Q: What surface of the target does the binder cover?

A: A largely helical, highly charged face of a DUF4169 family protein from Vibrio. The binder is an antibody Fv. Every structure and binding outcome here is computed rather than measured.

Q: The target sequence is: MPKDRNLVNFSEEYELNNRLKRNNKRQTEENRQKLKNIGDKAKKQLNKTRLTHEELDNAIERNQDKLD

The starting antibody is: VH: QVQLQQSGAELVKPGASVKLSCKASGYPLTSPLIQWVKQRPGQGLEWIGEINLKYGLANYNQKFKGKATLTVDTSSSTAYMQLSSLTSEDSAVYYCANFHVAPAYWGQGTTLTVSS VL: DVVMTQTPLSLPVSLGDQASISCRSSQSLIDDEGNNRLHWYLQKPGQSPKLLIYKASNRASGVPDRFSGSGSGTDFTLKISRVEAEDLGVYFCSQTEELPFTFGGGTKLEIK

This is the structural model for those sequences.
């Protein structure tokens, strides 16, 4: 399968940190774990195995009260 | 003071389409997600879907796929909802809102009447 | 879809009475942080909904303390300790735990 650079790699710390930074959230281990959980829920809700950056940003907005 | 200003009442014929608007103003919203909600007389509220004012990415309630199309004009902070193939079942008050976090903001509603 | 069931459908009261409104969900609304993603709104005639209670028990800004929310998981209650004329209207619960977001059918609080 060709890789799509618009897809989030949740195993890479710097990708998680970039999403947190772009959404004005602290780049902490706690927030990175919460972001993985937010991502997992969004994958189920959208019936997808991978998320685009925009899809994750929408999920962050729906869950912004969970992130510091 | 955040304000969601909706377009005026619409009277349309069955089979037509209509495009409703929702302009966000006052200061930048804390969340760019705009929700759309339908309320028919004597019935509860139904979530139609949401759209991100920054990116234009929409999520729909499956019930409204094919009926509603959400778009945005990011330069004017305006969300749009187009309703197609109108029937009497589409007669309702339609709200735009920002309500998944507190504080919640709701537009004043747009009344759509579909009449022969 | 998460089904939200409100009771009663109509709640006639005298001013000064206590009122209690129930909302039940078809599945738990507890999120992964232990918060109940259940909210209460009041809609007065001719107006848009106004948030009263968010996350089951938190009063929104400007909401009088005679309004209180309680419950967890699938069973939730809104209480008004002393009903005033400005409290009349239709009350809705809503959930934001699962997509699509869903609403209860409403409870009309009206004068007996």
């Amino acid at each position: 399968m060709p890789k799509d650079r618009n897809l989030v790699n949740f195993s890479e710390e710097y990708e998680l940190n970039n999403r947190l930074k772009r959404n004005n959230k602290r780049q902490t281990e706690e927030n990175r774990q919460k972001l993985k959980n937010i991502g997992d829920k969004a994958k189920k809700q959208l019936n997808k195995t991978r998320l685009t950056h925009e899809e994750l940003d929408n999920a962050i907005e729906r869950n912004q009260d969970k992130l510091d | 003071q955040v304000q969601l200003q909706q377009s005026g009442a619409e009277l349309v014929k069955p089979g037509a389409s209509v495009k409703l608007s929702c302009k966000a103003s006052g200061y930048p919203l804390t969340s760019p997600l705009i929700q759309w909600v339908k309320q028919r007389p004597g019935q509860g509220l139904e979530w139609i879907g949401e759209i991100n004012l920054k990116y234009g990415l929409a999520n729909y309630n499956q019930k409204f796929k094919g009926k509603a199309t959400l778009t945005v004009d990011t330069s004017s902070s305006t969300a749009y909802m187009q309703l197609s193939s109108l029937t009497s079942e589409d007669s309702a008050v339609y709200y735009c809102a920002n309500f998944h976090v507190a504080p919640a903001y709701w537009g004043q509603g747009t009344t759509l009447t579909v009449s022969s | 879809d998460v089904v939200m069931t409100q009771t009663p459908l109509s709640l006639p009261v005298s001013l000064g009475d206590q009122a209690s409104i129930s909302c039940r969900s078809s599945q738990s609304l507890i999120d992964d942080e232990g918060n109940n993603r259940l909210h209460w709104y009041l809609q007065k005639p001719g107006q848009s909904p106004k948030l009263l209670i968010y996350k089951a028990s938190n009063r929104a800004s400007g909401v009088p303390d005679r309004f209180s929310g309680s419950g967890s998981g699938t069973d939730f209650t809104l209480k008004i300790s002393r009903v005033e004329a400005e409290d009349l209207g239709v009350y809705f619960c809503s959930q934001t735990e699962e997509l699509p977001f869903t609403f209860g059918g409403g409870t009309k609080l009206e004068i007996k």

Where do they meet?

A: The heavy chain covers the target from Glu54 to Arg62, while the light chain reaches Lys34, Lys41, Gln45, Arg62, Asp65 and Lys66. Numbering is sequential along each chain, and residues without a heavy-chain or light-chain label are the target's. Each mutant is compared with the baseline, the best design so far.

Q: What does heavy-chain Leu33Met + light-chain Asp32Glu do?

A: Predicted binding is reduced, so the baseline stays. In CDR-H1, leucine rests against Glu61 and Arg62, whereas methionine trades Arg62 for Asn58. In CDR-L1, the longer glutamate keeps the Lys66 salt bridge and adds one to Lys41, so these contacts do not readily explain the decline.

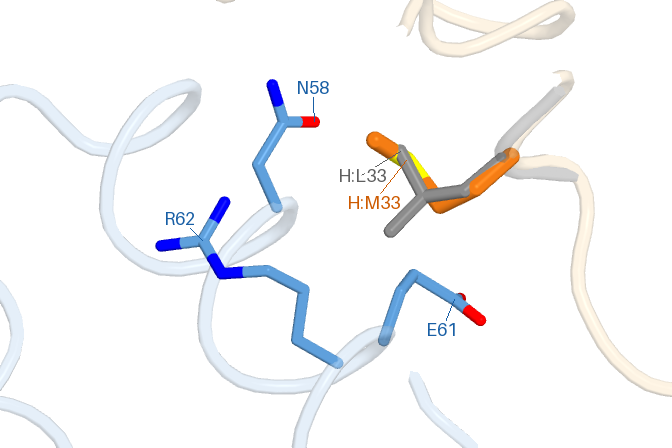
Heavy-chain Leu33Met near Asn58, Glu61 and Arg62, with the old side chain gray, the new one orange and target residues blue. Only one of the repeated predictions is pictured each time, with dashes for its possible hydrogen bonds; some don't hold up in repeat predictions, and the text doesn't count them.

Q: And heavy-chain Leu57Ala + light-chain Phe101Tyr?

A: The modelled interaction gets stronger, and this becomes the baseline. The CDR-H2 alanine gives up leucine's packing against Glu55 and Asn58 but keeps the Glu54 contact and backbone hydrogen bond to Asn58. The CDR-L3 ring only grazes Arg62, before and after. A smaller side chain may suit this polar patch, though neither mutation is isolated.

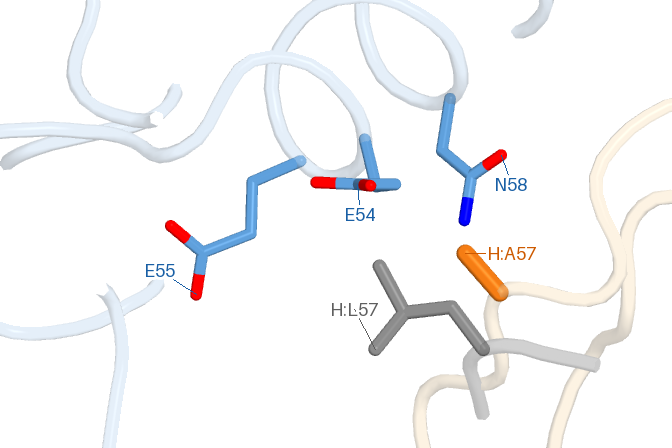
Heavy-chain Leu57Ala beside Glu54, Glu55 and Asn58.

Q: What about heavy-chain Pro28Gly+Ser31Asn?

A: Predicted binding is improved, and both CDR-H1 mutations are kept. Heavy-chain position 28 makes no lasting contact either way. Where serine hydrogen-bonded to Glu61, asparagine bonds to the Glu61 backbone and to Gln64. Its amide can both donate and accept hydrogen bonds, which plausibly helps, although glycine could also relax the loop.

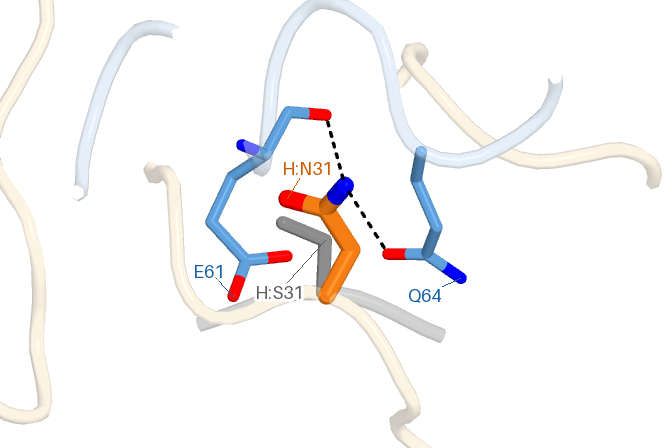
Heavy-chain Ser31Asn with Glu61 and Gln64.

Q: How does heavy-chain Thr30Ser+Glu50Pro fare?

A: The modelled interaction gets much weaker, and the mutant is dropped. Serine gains a backbone hydrogen bond to Gln64, which threonine only brushed. But proline removes the CDR-H2 salt bridge to Arg62, and heavy-chain Ala57 loses its bond to Asn58. Losing the arginine's partner is a likely cause, and proline may also distort the strand.

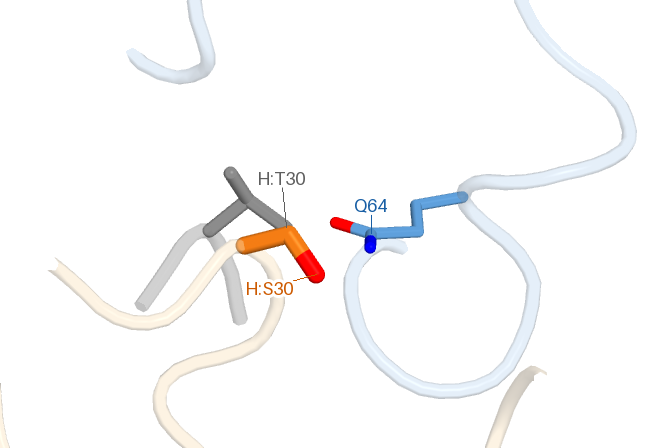
Heavy-chain Thr30Ser next to Gln64.

Q: What happens with heavy-chain Thr30Ala + light-chain Arg37Gly?

A: The pair is predicted to be harmful and is not kept. Alanine, like threonine, only skims Glu61 and Gln64. Glycine removes the CDR-L1 salt bridge to Asp65, and light-chain Asp31 stops leaning on Lys66. The arginine sat near the similarly charged Lys66, but its salt bridge seems worth that repulsion.

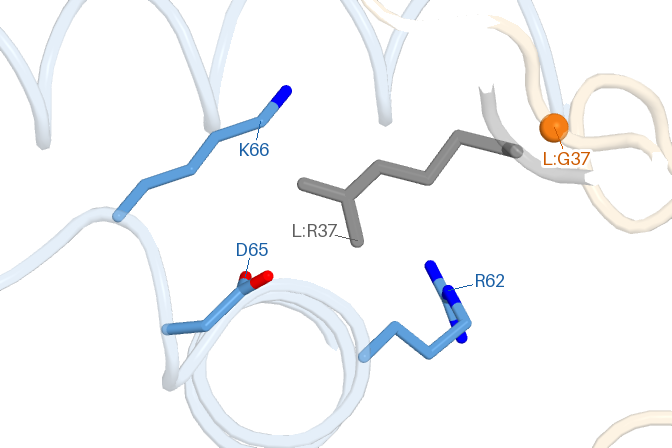
Light-chain Arg37Gly near Arg62, Asp65 and Lys66.

Q: And light-chain Asp31Glu+Lys55Arg?

A: Predicted binding is reduced, and the baseline holds. Glutamate still pairs with Lys66, and the CDR-L2 arginine still pairs with Asp65. Light-chain Arg37 gains a hydrogen bond to Asn63 but also approaches the positive Lys41. The larger side chains may fit less comfortably despite preserving charge.

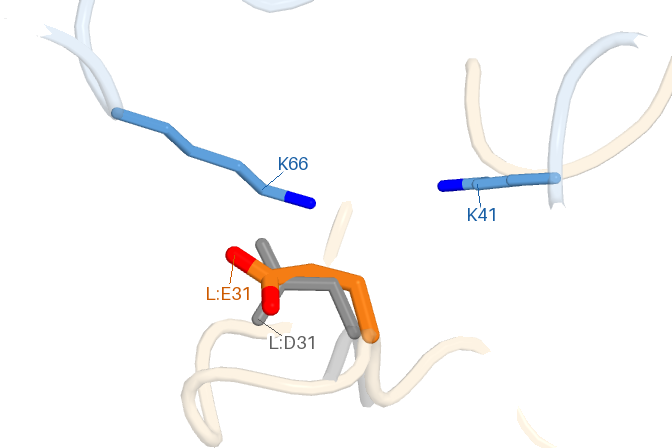
Light-chain Asp31Glu with Lys41 and Lys66.

Q: What does heavy-chain Pro32Asn+Tyr55Ser do?

A: It is predicted to be helpful and becomes the baseline. Proline merely lay against Glu61, while asparagine adds hydrogen bonds to it through both backbone and side chain. Proline lacks a backbone NH, so replacing it plausibly suits this acidic neighbor. In CDR-H2, serine gives up tyrosine's contacts with Arg22 and Asp57 and settles against Glu54. Either mutation could contribute.

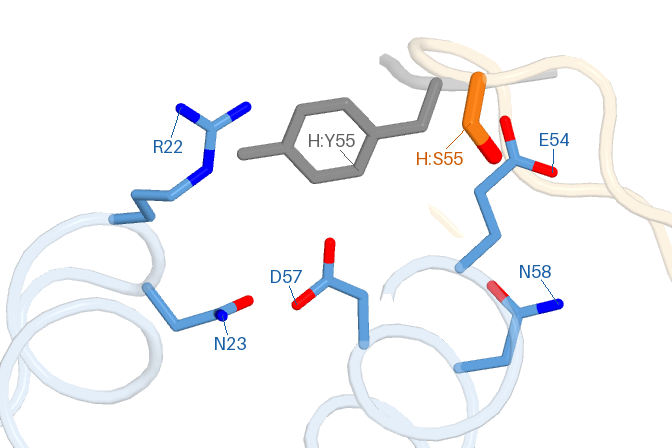
Heavy-chain Tyr55Ser amid Arg22, Asn23, Glu54, Asp57 and Asn58.

Q: What about heavy-chain Glu50Tyr + light-chain Asp32Met?

A: Predicted binding is greatly reduced, so both are discarded. The salt bridges to Arg62 and Lys66 from these positions vanish, and the antibody docks differently, with tyrosine at Gln64 and Asp65 and methionine at Asn37. Both mutants lacking heavy-chain Glu50 fare poorly, suggesting it anchors the pose.

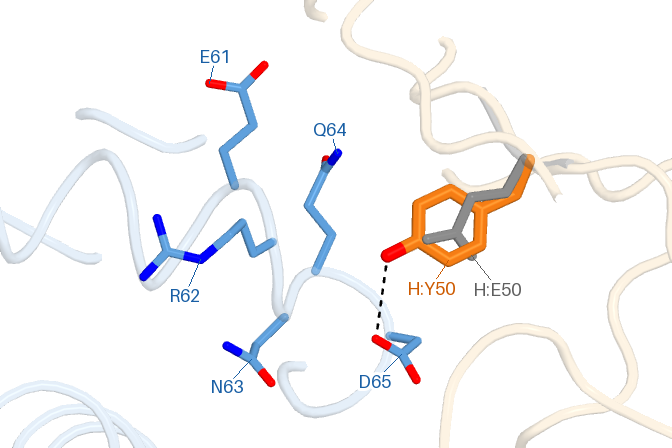
Heavy-chain Glu50Tyr near target residues Glu61 through Asp65, with the old binder laid onto the new pose.

Q: How does light-chain Asp32Ala+Arg37Tyr fare?

A: The modelled interaction gets far weaker, leaving the baseline in place. Alanine loses the Lys66 salt bridge. Tyrosine lies against Lys66 but offers Asp65 only a neutral hydrogen bond instead of a charge pair. Heavy-chain Asn31 also loses its bond to Gln64. Removing two neighboring salt bridges together probably costs too much.

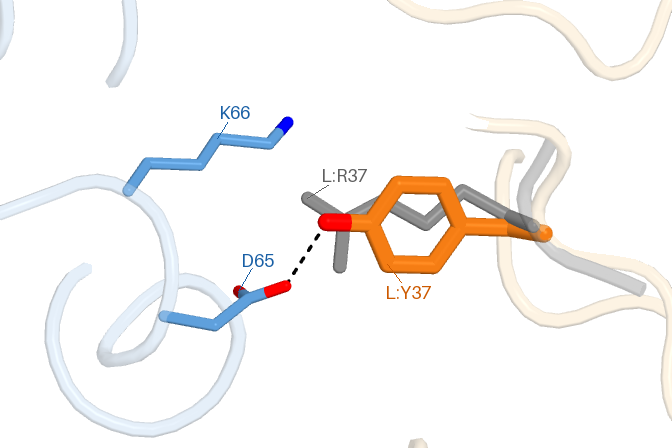
Light-chain Arg37Tyr beside Asp65 and Lys66.

Q: And light-chain Asp32Thr+Leu99Ser?

A: This is predicted to be very harmful and is set aside. Threonine hardly reaches Lys66, aspartate's salt-bridge partner, and the small CDR-L3 serine loses leucine's packing against Gln45. Heavy-chain Asn31 loses bonds to Gln64 and the Glu61 backbone, and heavy-chain Ser55 leaves Glu54, suggesting that the loosening spreads across the interface.

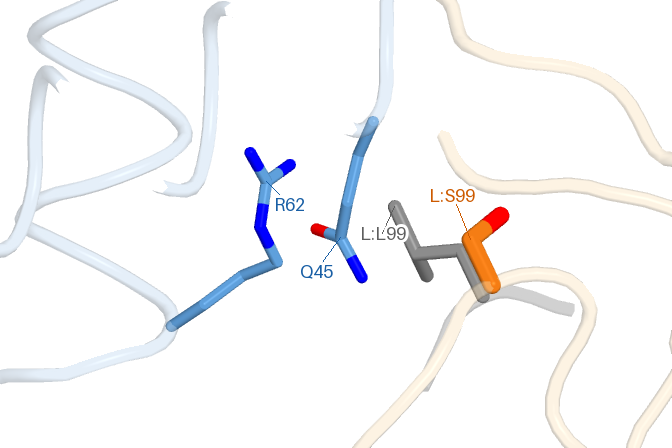
Light-chain Leu99Ser with Gln45 and Arg62.

Q: What happens with heavy-chain His100Lys + light-chain Asp31Ala?

A: Predicted binding is reduced, and neither is kept. The CDR-H3 histidine rested against Arg62, whereas lysine turns to Gln64, perhaps repelled by the arginine. Alanine forfeits a salt bridge to Lys66, and light-chain Glu33 loses its own to Lys34. New contacts, including light-chain Glu98 with Lys41, apparently do not compensate.

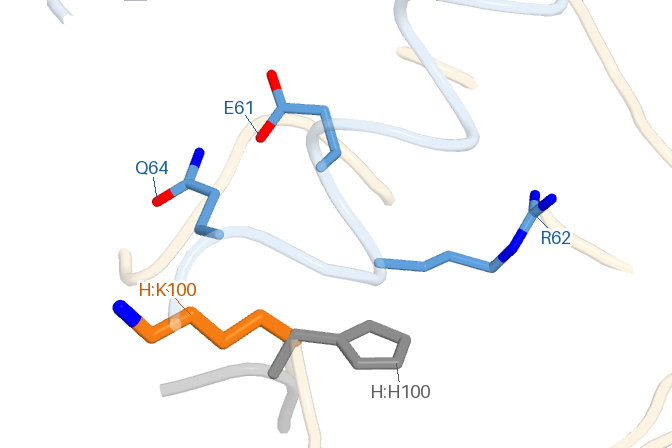
Heavy-chain His100Lys near Glu61, Arg62 and Gln64.

Q: What about heavy-chain Leu33Ile + light-chain Tyr101Leu?

A: The modelled interaction gets much weaker, so the baseline stands. Isoleucine keeps leucine's contacts with Asn58 and Glu61, and replacing the tyrosine removes only a glancing touch on Arg62. However, heavy-chain Asn31 loses its bonds to Gln64 and the Glu61 backbone. Branching near the backbone or loss of the ring may shift the loops, but the contacts do not settle which.

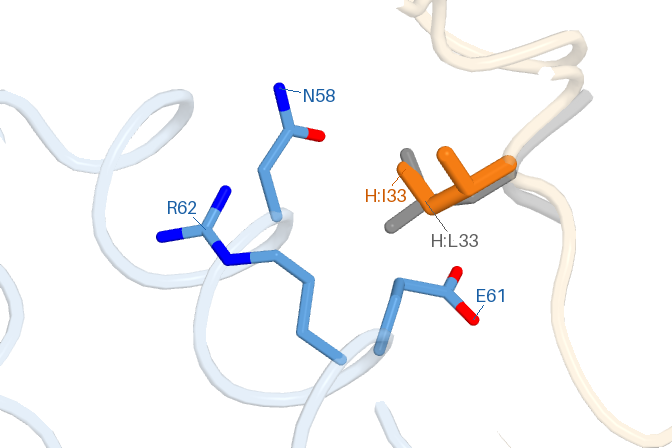
Heavy-chain Leu33Ile beside Asn58, Glu61 and Arg62.

Q: And heavy-chain Asn31Ser+Ala57Asn?

A: The combination is predicted to be harmful and is dropped. Serine keeps a hydrogen bond to Glu61 but loses those to its backbone and to Gln64. The new asparagine retains alanine's contacts and adds a bond to Asn58, while heavy-chain Ser55 leaves Glu54. The CDR-H1 losses may outweigh that gain.

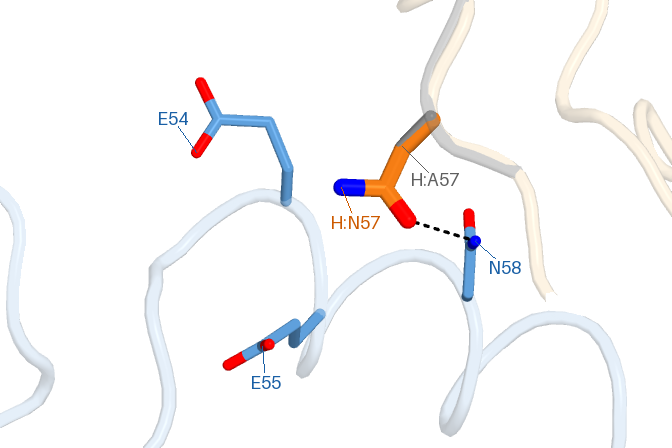
Heavy-chain Ala57Asn with Glu54, Glu55 and Asn58.

Q: How does heavy-chain Ser55Thr + light-chain Asp32Phe fare?

A: Predicted binding is essentially unchanged, and the baseline stays. Threonine only brushes Glu54, where serine sat closely. Phenylalanine loses the Lys66 salt bridge but lies against Asn37, Ile38 and Lys66, while light-chain Glu98 pairs with Lys41. So this position can apparently do without a charge, perhaps when a ring supplies enough packing.

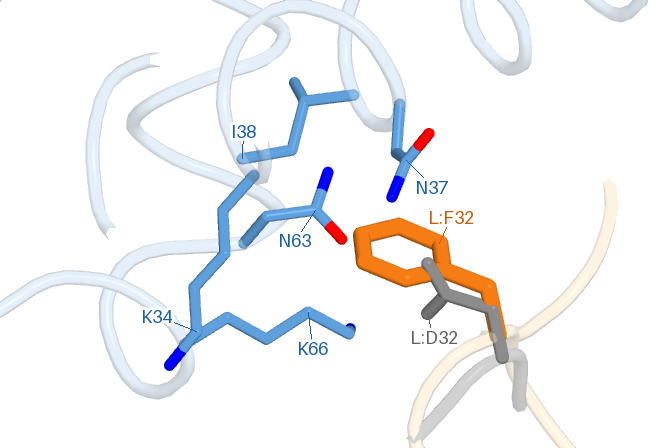
Light-chain Asp32Phe among Lys34, Asn37, Ile38, Asn63 and Lys66.

Q: What does heavy-chain Asn31Ser+His100Asp do?

A: The modelled interaction gets weaker, and the mutant is not kept. Serine only grazes Glu61 and Gln64, losing asparagine's hydrogen bonds. Aspartate rests against Arg62 as histidine did, forming no salt bridge despite its charge. Both mutants that restore this serine decline, which supports a role for asparagine without isolating it.

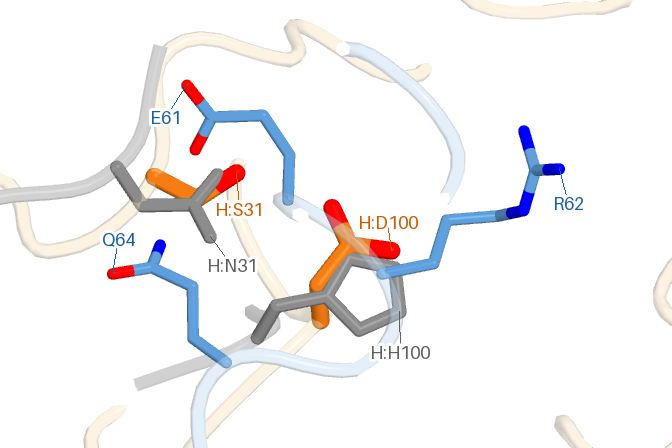
Heavy-chain Asn31Ser+His100Asp near Glu61, Arg62 and Gln64.

Q: Which design is best overall?

A: The one carrying heavy-chain Pro28Gly+Ser31Asn+Pro32Asn+Tyr55Ser+Leu57Ala and light-chain Phe101Tyr. Its predicted binding is greatly improved over the start, and its interface is modelled with confidence.

Its sequence is: VH: QVQLQQSGAELVKPGASVKLSCKASGYGLTNNLIQWVKQRPGQGLEWIGEINLKSGAANYNQKFKGKATLTVDTSSSTAYMQLSSLTSEDSAVYYCANFHVAPAYWGQGTTLTVSS VL: DVVMTQTPLSLPVSLGDQASISCRSSQSLIDDEGNNRLHWYLQKPGQSPKLLIYKASNRASGVPDRFSGSGSGTDFTLKISRVEAEDLGVYFCSQTEELPYTFGGGTKLEIK

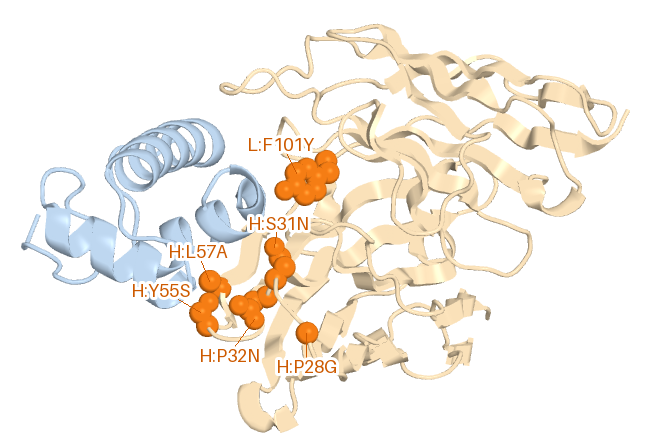
The whole final complex, with the target pale blue, the binder pale orange and side chains that differ from the start as orange spheres.

Q: What does this target want from a binder?

A: The predictions favor hydrogen-bonding amides at heavy-chain 31 and 32, facing Glu61 and Gln64, and small side chains at heavy-chain 55 and 57, beside Glu54 and Asn58. They also favor matched charges: heavy-chain Glu50 for Arg62, light-chain Arg37 and Lys55 for Asp65, and light-chain acids at 31, 33 and 97 for Lys66, Lys34 and Lys41. Light-chain 32 suits aspartate, with phenylalanine a possible alternative. Heavy-chain Leu33 and His100 and light-chain Leu99 and Tyr101 appear worth keeping.

Because the mutations come in pairs, these single-position preferences are inferences. The predictions argue against stripping the charged partners from Arg62 or Asp65, shortening the CDR-H1 asparagine that reaches Gln64, and assuming that a similar side chain will fit equally well.